Substitutions in a minibinder against a bacterial DUF2058 domain-containing protein

The target was a bacterial DUF2058 domain-containing protein, possibly a single domain of it.

Target sequence: MGLSLQDQLLKAGVADKKQANKANKEKRAQRKENKGKNNTPEINKTRQEQLAQAKRSAELNRQFNREKEKQEKLAQVKQLIEENHLDLRKYENPYYFKVGNKIKKLYVNDEITKKLGQGELAIVTLNSVYEIVPANVARKIADRDPDALVVLHKPEEES

Starting binder sequence: SFNLKKKEKLILELIEKYIERGEDETVEGVFAELERRGIPIDDDEINVVAIFVEENIEEIRRERQ

Here is the predicted structure of the unmutated complex.
Amino acid sequence: MGLSLQDQLLKAGVADKKQANKANKEKRAQRKENKGKNNTPEINKTRQEQLAQAKRSAELNRQFNREKEKQEKLAQVKQLIEENHLDLRKYENPYYFKVGNKIKKLYVNDEITKKLGQGELAIVTLNSVYEIVPANVARKIADRDPDALVVLHKPEEES
Amino acid sequence: SFNLKKKEKLILELIEKYIERGEDETVEGVFAELERRGIPIDDDEINVVAIFVEENIEEIRRERQ
């Protein structure tokens, strides 16, 4: 059986021939099915397959472009935060804010607390790190990634 | 505003109840209970109320030791 070289070659040849015959049989049966229904259905099926491939390729290209744009916007958000965040290392007064159902805090001073309440400063986040930036910068950040804006109080009405 | 004193009283009662039951009360836990009871804390009130809660948690814990 598998002990002789001749038996191994015959087994391989039979397996290869069996696979080739199966593929040809399936192809022939598929043609008979289409011919029995209508010659127009065979042509329309190939056209629909080409359209489906074109649609899939276009969808993949759109997904790639959307992902590229998303990464570019996140890089811009990172740069905006890095260039504009306040240095809070020397402050000890807590400022509490809500994120979903959680209460978070940053350490600030009285001036920053006042400006946060007046809407002159805002709290933004990237990768679960919270930073304080000027409100105009926070709006630019939110334009790129709305989920990055955590706190931006509305200023008092002036009219 | 005119209900701020009622919010303060309720917060103190919640903190005392949590300590009495041996539960870890936190600023977050008090806010979760206020939300469960349907007591609204406006976005501009959160910082002031949270500071009030934190200060009173520490005071009540000290008094019960």

All structures described here, and all gains, losses and neutral effects, were computational estimates rather than measurements.

The first candidate combined Asn47 to Ala with Ile51 to Val, both in the binder's third helix. Asn47 had rested against target Tyr95 and hydrogen bonded to the backbone of target Tyr96, while Ile51 had packed against Tyr96. The pair was strongly disfavored by the calculation, and no reliable complex was modelled. Alanine lacks a hydrogen-bonding side chain and valine has less reach than isoleucine, so either could have been responsible.

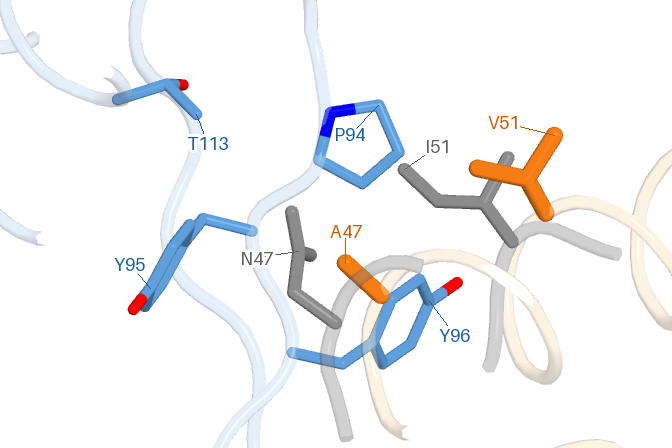
Asn47 to Ala and Ile51 to Val near target Pro94, Tyr95, Tyr96 and Thr113, with old side chains in gray, new ones in orange and target residues in blue. The close-ups each come from a single predicted structure, whose polar contacts are dashed; the discussion ignores those that don't recur across predictions.

Asn47 to Lys altered the same hydrogen-bonding residue alone. Predicted affinity was far lower, and the binder could not be placed with confidence. Lysine's long, charged side chain probably could not reproduce the fit of a short amide against the target strand.

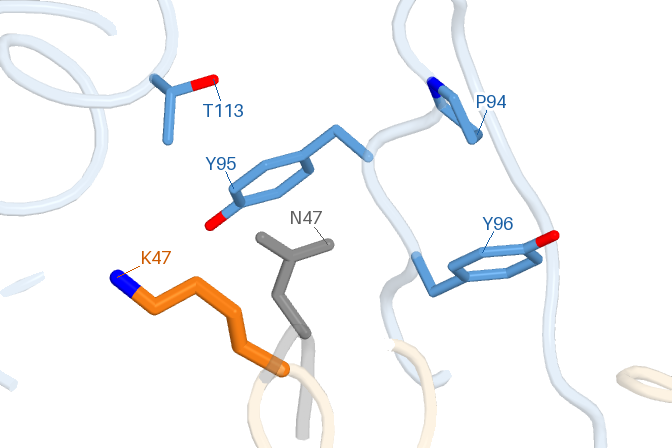
Asn47 to Lys near target Pro94, Tyr95, Tyr96 and Thr113.

In the binder's second helix, Phe31 lay against target Ile103 and was changed to Tyr. This candidate ranked lower, with no dependable binding geometry. The added hydroxyl may have been awkward to accommodate at a nonpolar contact.

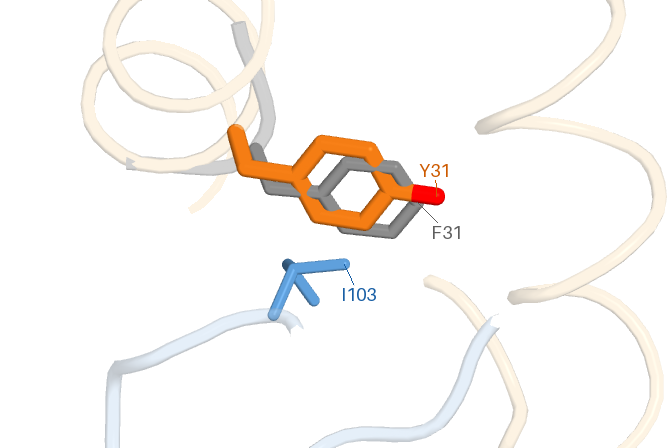
Phe31 to Tyr, overlaid on the parent pose, with target Ile103.

Ala50 to Trp enlarged a third-helix residue that sat against target Tyr96. The candidate was predicted to bind much worse, and its placement was uncertain. A site occupied by a methyl group probably had too little room for an indole ring.

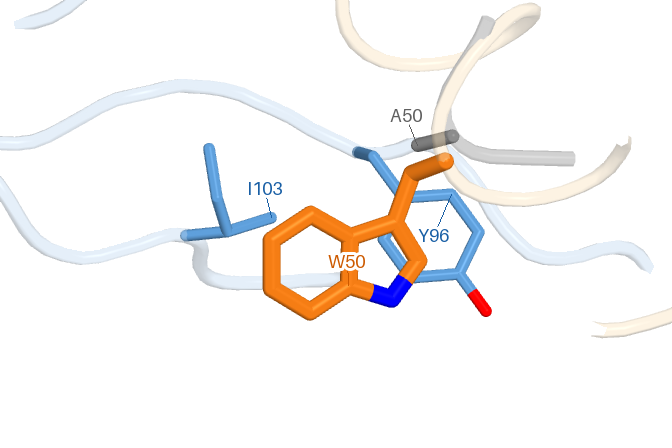
Ala50 to Trp, overlaid on the parent pose, with target Tyr96 and Ile103.

Glu28, in the binder's second helix, touched target Lys102 and Ile103 and was replaced by Met. The calculation disfavored this substitution and gave no trustworthy complex. Methionine retained length but lost the polar tip, which suggested that nonpolar contact alone was insufficient here.

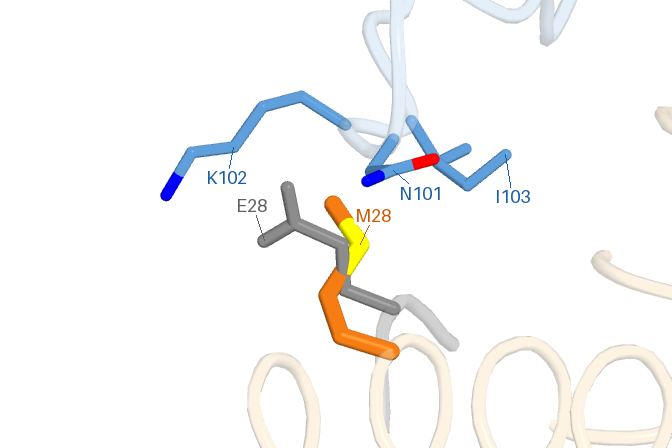
Glu28 to Met, overlaid on the parent pose, with target Asn101, Lys102 and Ile103.

Phe31 to Ala was paired with Ala50 to Ser, changing residues that contacted target Ile103 and Tyr96, respectively. Predicted affinity was lower, and the binding mode was unresolved. Removing the phenyl ring or placing a hydroxyl beside Tyr96 could each have been costly, but their effects could not be separated.

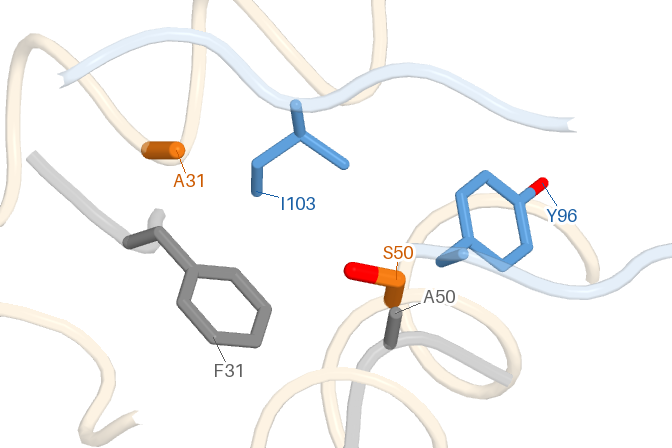
Phe31 to Ala and Ala50 to Ser with target Tyr96 and Ile103.

Asp43 to Thr changed a third-helix residue that only grazed His153, in a target loop. The candidate ranked lower and had no well-defined position on the target. So marginal a contact did not explain the decrease.

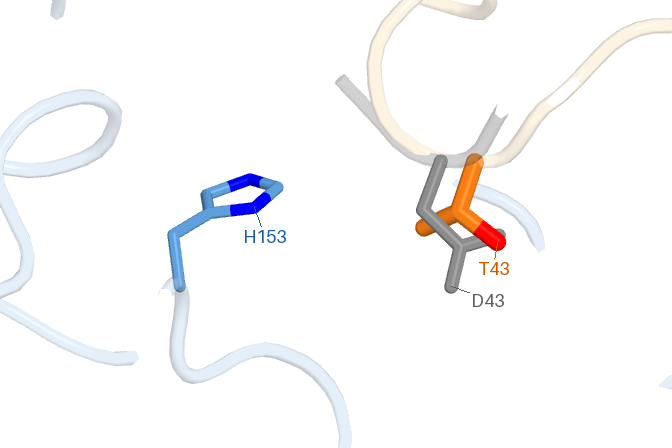
Asp43 to Thr with target His153.

Ile51 to Leu rearranged the branching of a binder side chain packed against target Tyr96. This candidate was predicted to bind better and became the parent sequence. Leu51 kept the Tyr96 contact, and binder Glu54, which had hydrogen bonded to that tyrosine in the starting design, gained packing against it. Leucine branches farther from the backbone and generally suits helices better than isoleucine, which may have improved the fit.

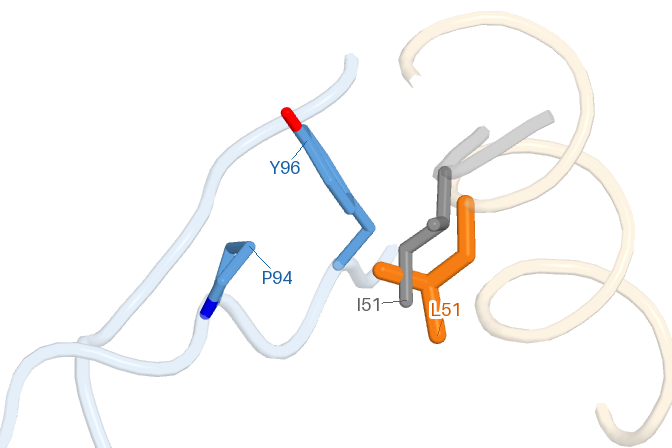
Ile51 to Leu with target Pro94 and Tyr96.

On the new parent sequence, Phe31 to Leu put a smaller nonpolar residue in place of the ring that covered target Ile103. Predicted affinity fell. Leu31 still reached Ile103, but other contacts shifted. Binder Glu28 gained packing on target Tyr96 and a salt bridge to target Lys105, and binder Ile41 formed a backbone hydrogen bond with target Lys98. Meanwhile, binder Ile46 lost its packing on target Phe97, and Leu51 and Glu54 lost theirs on Tyr96. The phenyl ring may therefore have helped set the angle at which both helices met the target.

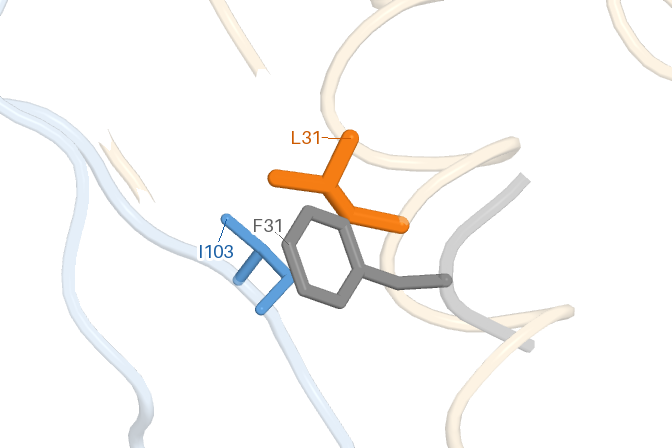
Phe31 to Leu with target Ile103.

Asp43 to Gln put a longer, neutral side chain at the binder's faint contact with target His153. It was heavily disfavored by the calculation, which found no reliable arrangement of the chains. The contacts again offered no explanation, although both replacements at this position had removed a negative charge.

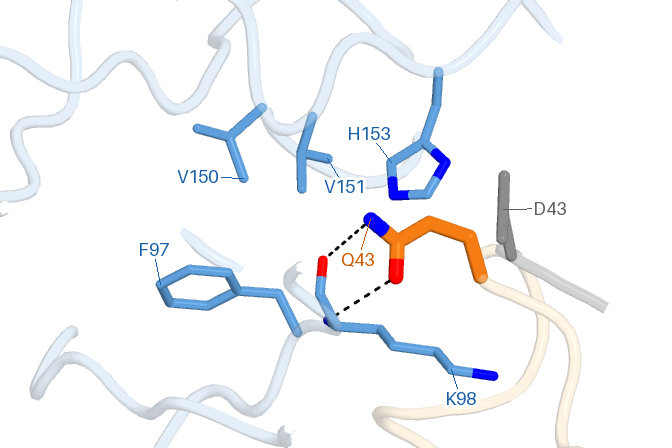
Asp43 to Gln with target Phe97, Lys98, Val150, Val151 and His153.

Leu51 to Phe introduced an aromatic ring where the binder's leucine met target Tyr96. The candidate ranked lower. Phe51 made no consistent target contact, although binder Glu28 gained a salt bridge to target Lys105, Glu35 reached target Asn101 and Ile46 reached Tyr96. The ring was probably too bulky or rigid for the space leucine had used.

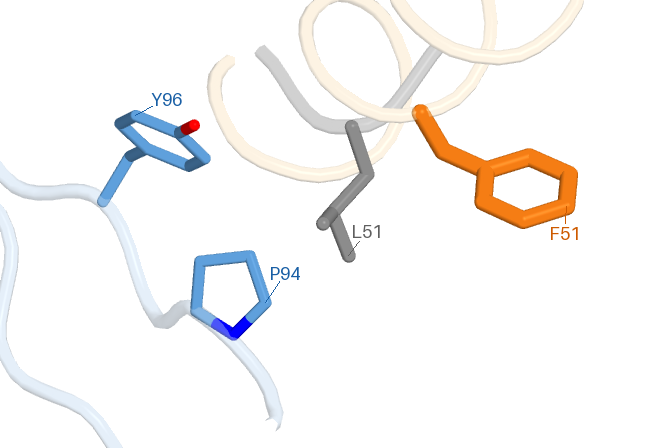
Leu51 to Phe with target Pro94 and Tyr96.

Leu51 to Val shortened that same side chain facing target Tyr96. Predicted affinity dropped sharply, and the model of the complex was unreliable. Valine likely fell short of the tyrosine, and it may also have contributed to the first candidate's result.

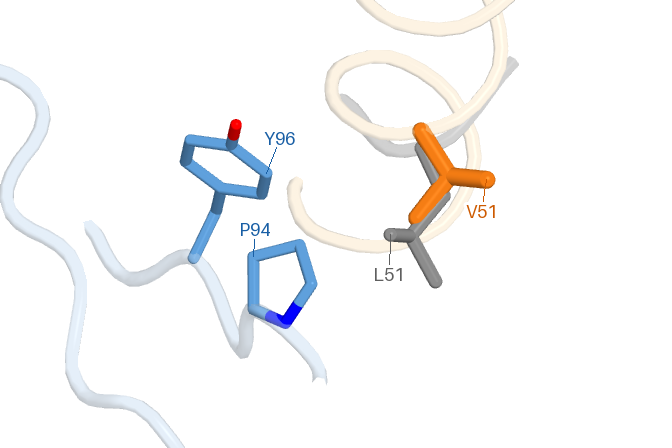
Leu51 to Val with target Pro94 and Tyr96.

Glu28 to Gln exchanged an acid for an amide at a binder position that, in the current parent sequence, only brushed target Ile103. The substitution was strongly favored by the calculation and was carried forward. Gln28 packed against Ile103 and hydrogen bonded to its backbone, while binder Val27 shifted from target Tyr96 to Ile103. Unlike glutamate or methionine, glutamine can donate a side-chain hydrogen bond, which plausibly suited exposed backbone on the target strand.

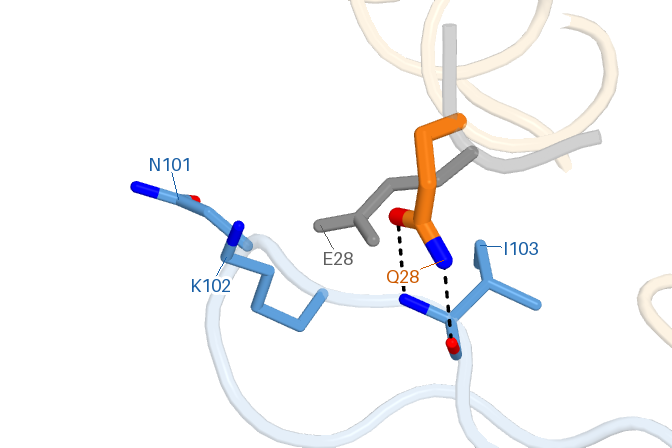
Glu28 to Gln with target Asn101, Lys102 and Ile103.

Asn47 to Asp made the opposite exchange, at the binder residue that touched target Tyr95 and bonded to the Tyr96 backbone. This candidate was predicted to bind far worse, with no credible placement. Aspartate is nearly the same size but charged and unable to donate that kind of bond, so the amide itself appeared important.

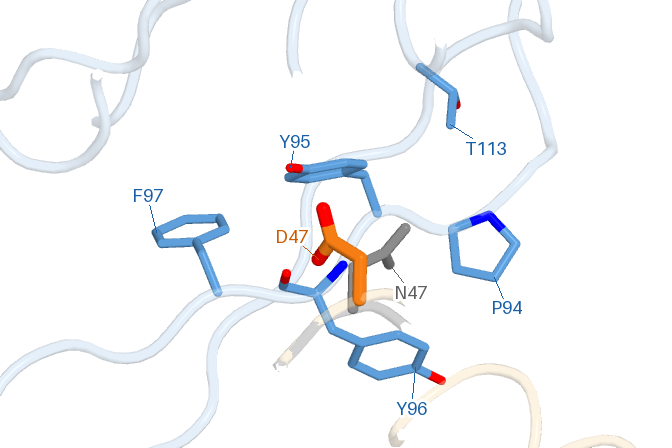
Asn47 to Asp, overlaid on the parent pose, with target Pro94, Tyr95, Tyr96, Phe97 and Thr113.

Glu35 to Asp shortened a second-helix residue that formed a salt bridge with target Lys98. Predicted affinity was essentially unchanged, and the parent sequence was retained. Asp35 made only slight contact with Lys98, suggesting that a close ion pair added little or that a nearby negative charge sufficed.

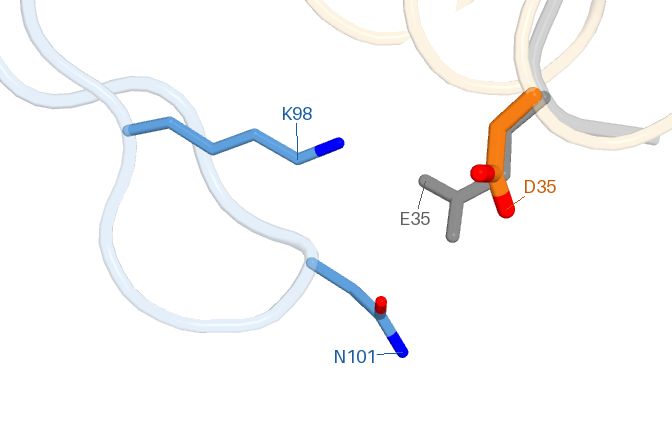
Glu35 to Asp with target Lys98 and Asn101.

Gln28 to Thr replaced the binder amide that both packed against target Ile103 and bonded to its backbone. The candidate ranked lower. Thr28 preserved a hydrogen bond to that backbone but packed against target Lys102 instead. The bond alone was apparently not enough, and glutamine's longer reach over Ile103 probably mattered as well.

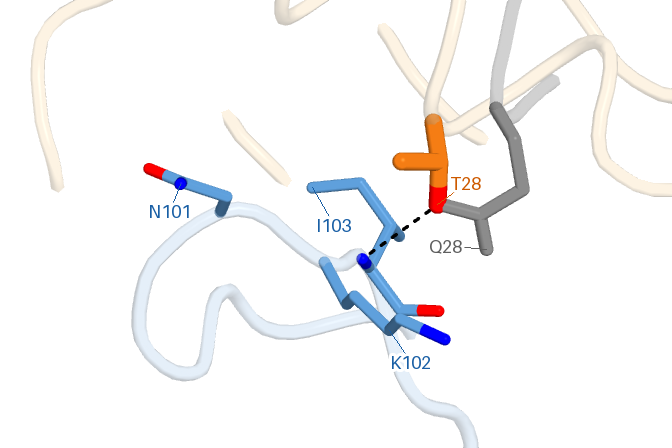
Gln28 to Thr with target Asn101, Lys102 and Ile103.

Ala50 to Gly and Glu54 to Ala together trimmed the binder's third helix. Ala50 had packed against target Tyr96, and Glu54 had only lightly touched target Pro94 and Tyr96. Predicted affinity was higher, and both substitutions were kept. Gly50 and Ala54 scarcely contacted Tyr96, but binder Val27 regained its packing there and Leu51 extended to Pro94. The smaller residues may have let the helices settle closer, although neither substitution was tested alone.

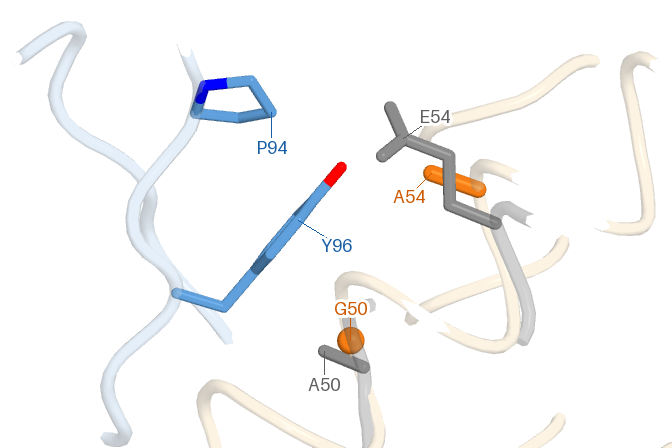
Ala50 to Gly and Glu54 to Ala with target Pro94 and Tyr96.

This candidate was the best overall. It carried Gln28, Gly50, Leu51 and Ala54, had a confidently modelled interface, and was predicted to bind far better than the starting design.

Final binder sequence: SFNLKKKEKLILELIEKYIERGEDETVQGVFAELERRGIPIDDDEINVVGLFVAENIEEIRRERQ

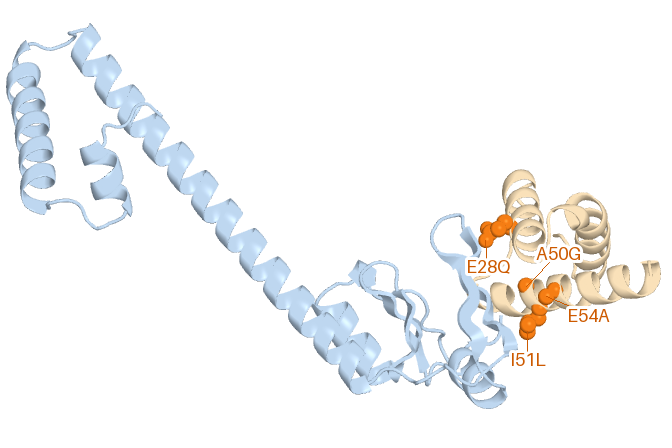
The final complex, with the target in pale blue, the binder in pale orange and side chains that differ from the start as orange spheres.

Overall, the predictions favored a binder that covered target Tyr96 and Ile103 with nonpolar side chains and met the backbone of each with a neutral amide. Those amides were binder Asn47 at Tyr96 and Gln28 at Ile103. Phe31 was preferred against Ile103 and Leu51 against Pro94 and Tyr96, while Val27 spanned Tyr96 and Ile103, and Ile46 lay along target Tyr96, Phe97 and Lys98. Small residues at binder positions 50 and 54 were favored as a pair. Binder Asp24 and Glu35 formed salt bridges with target Lys105 and Lys98, respectively, although Asp24 was never varied and position 35 tolerated a shorter acid.

The calculations argued against charge at binder position 47, against glutamate, methionine or threonine in place of Gln28, and against tyrosine or leucine at 31. They also disfavored tryptophan at 50, valine or phenylalanine at 51, and both replacements of Asp43, despite its minimal contact with the target.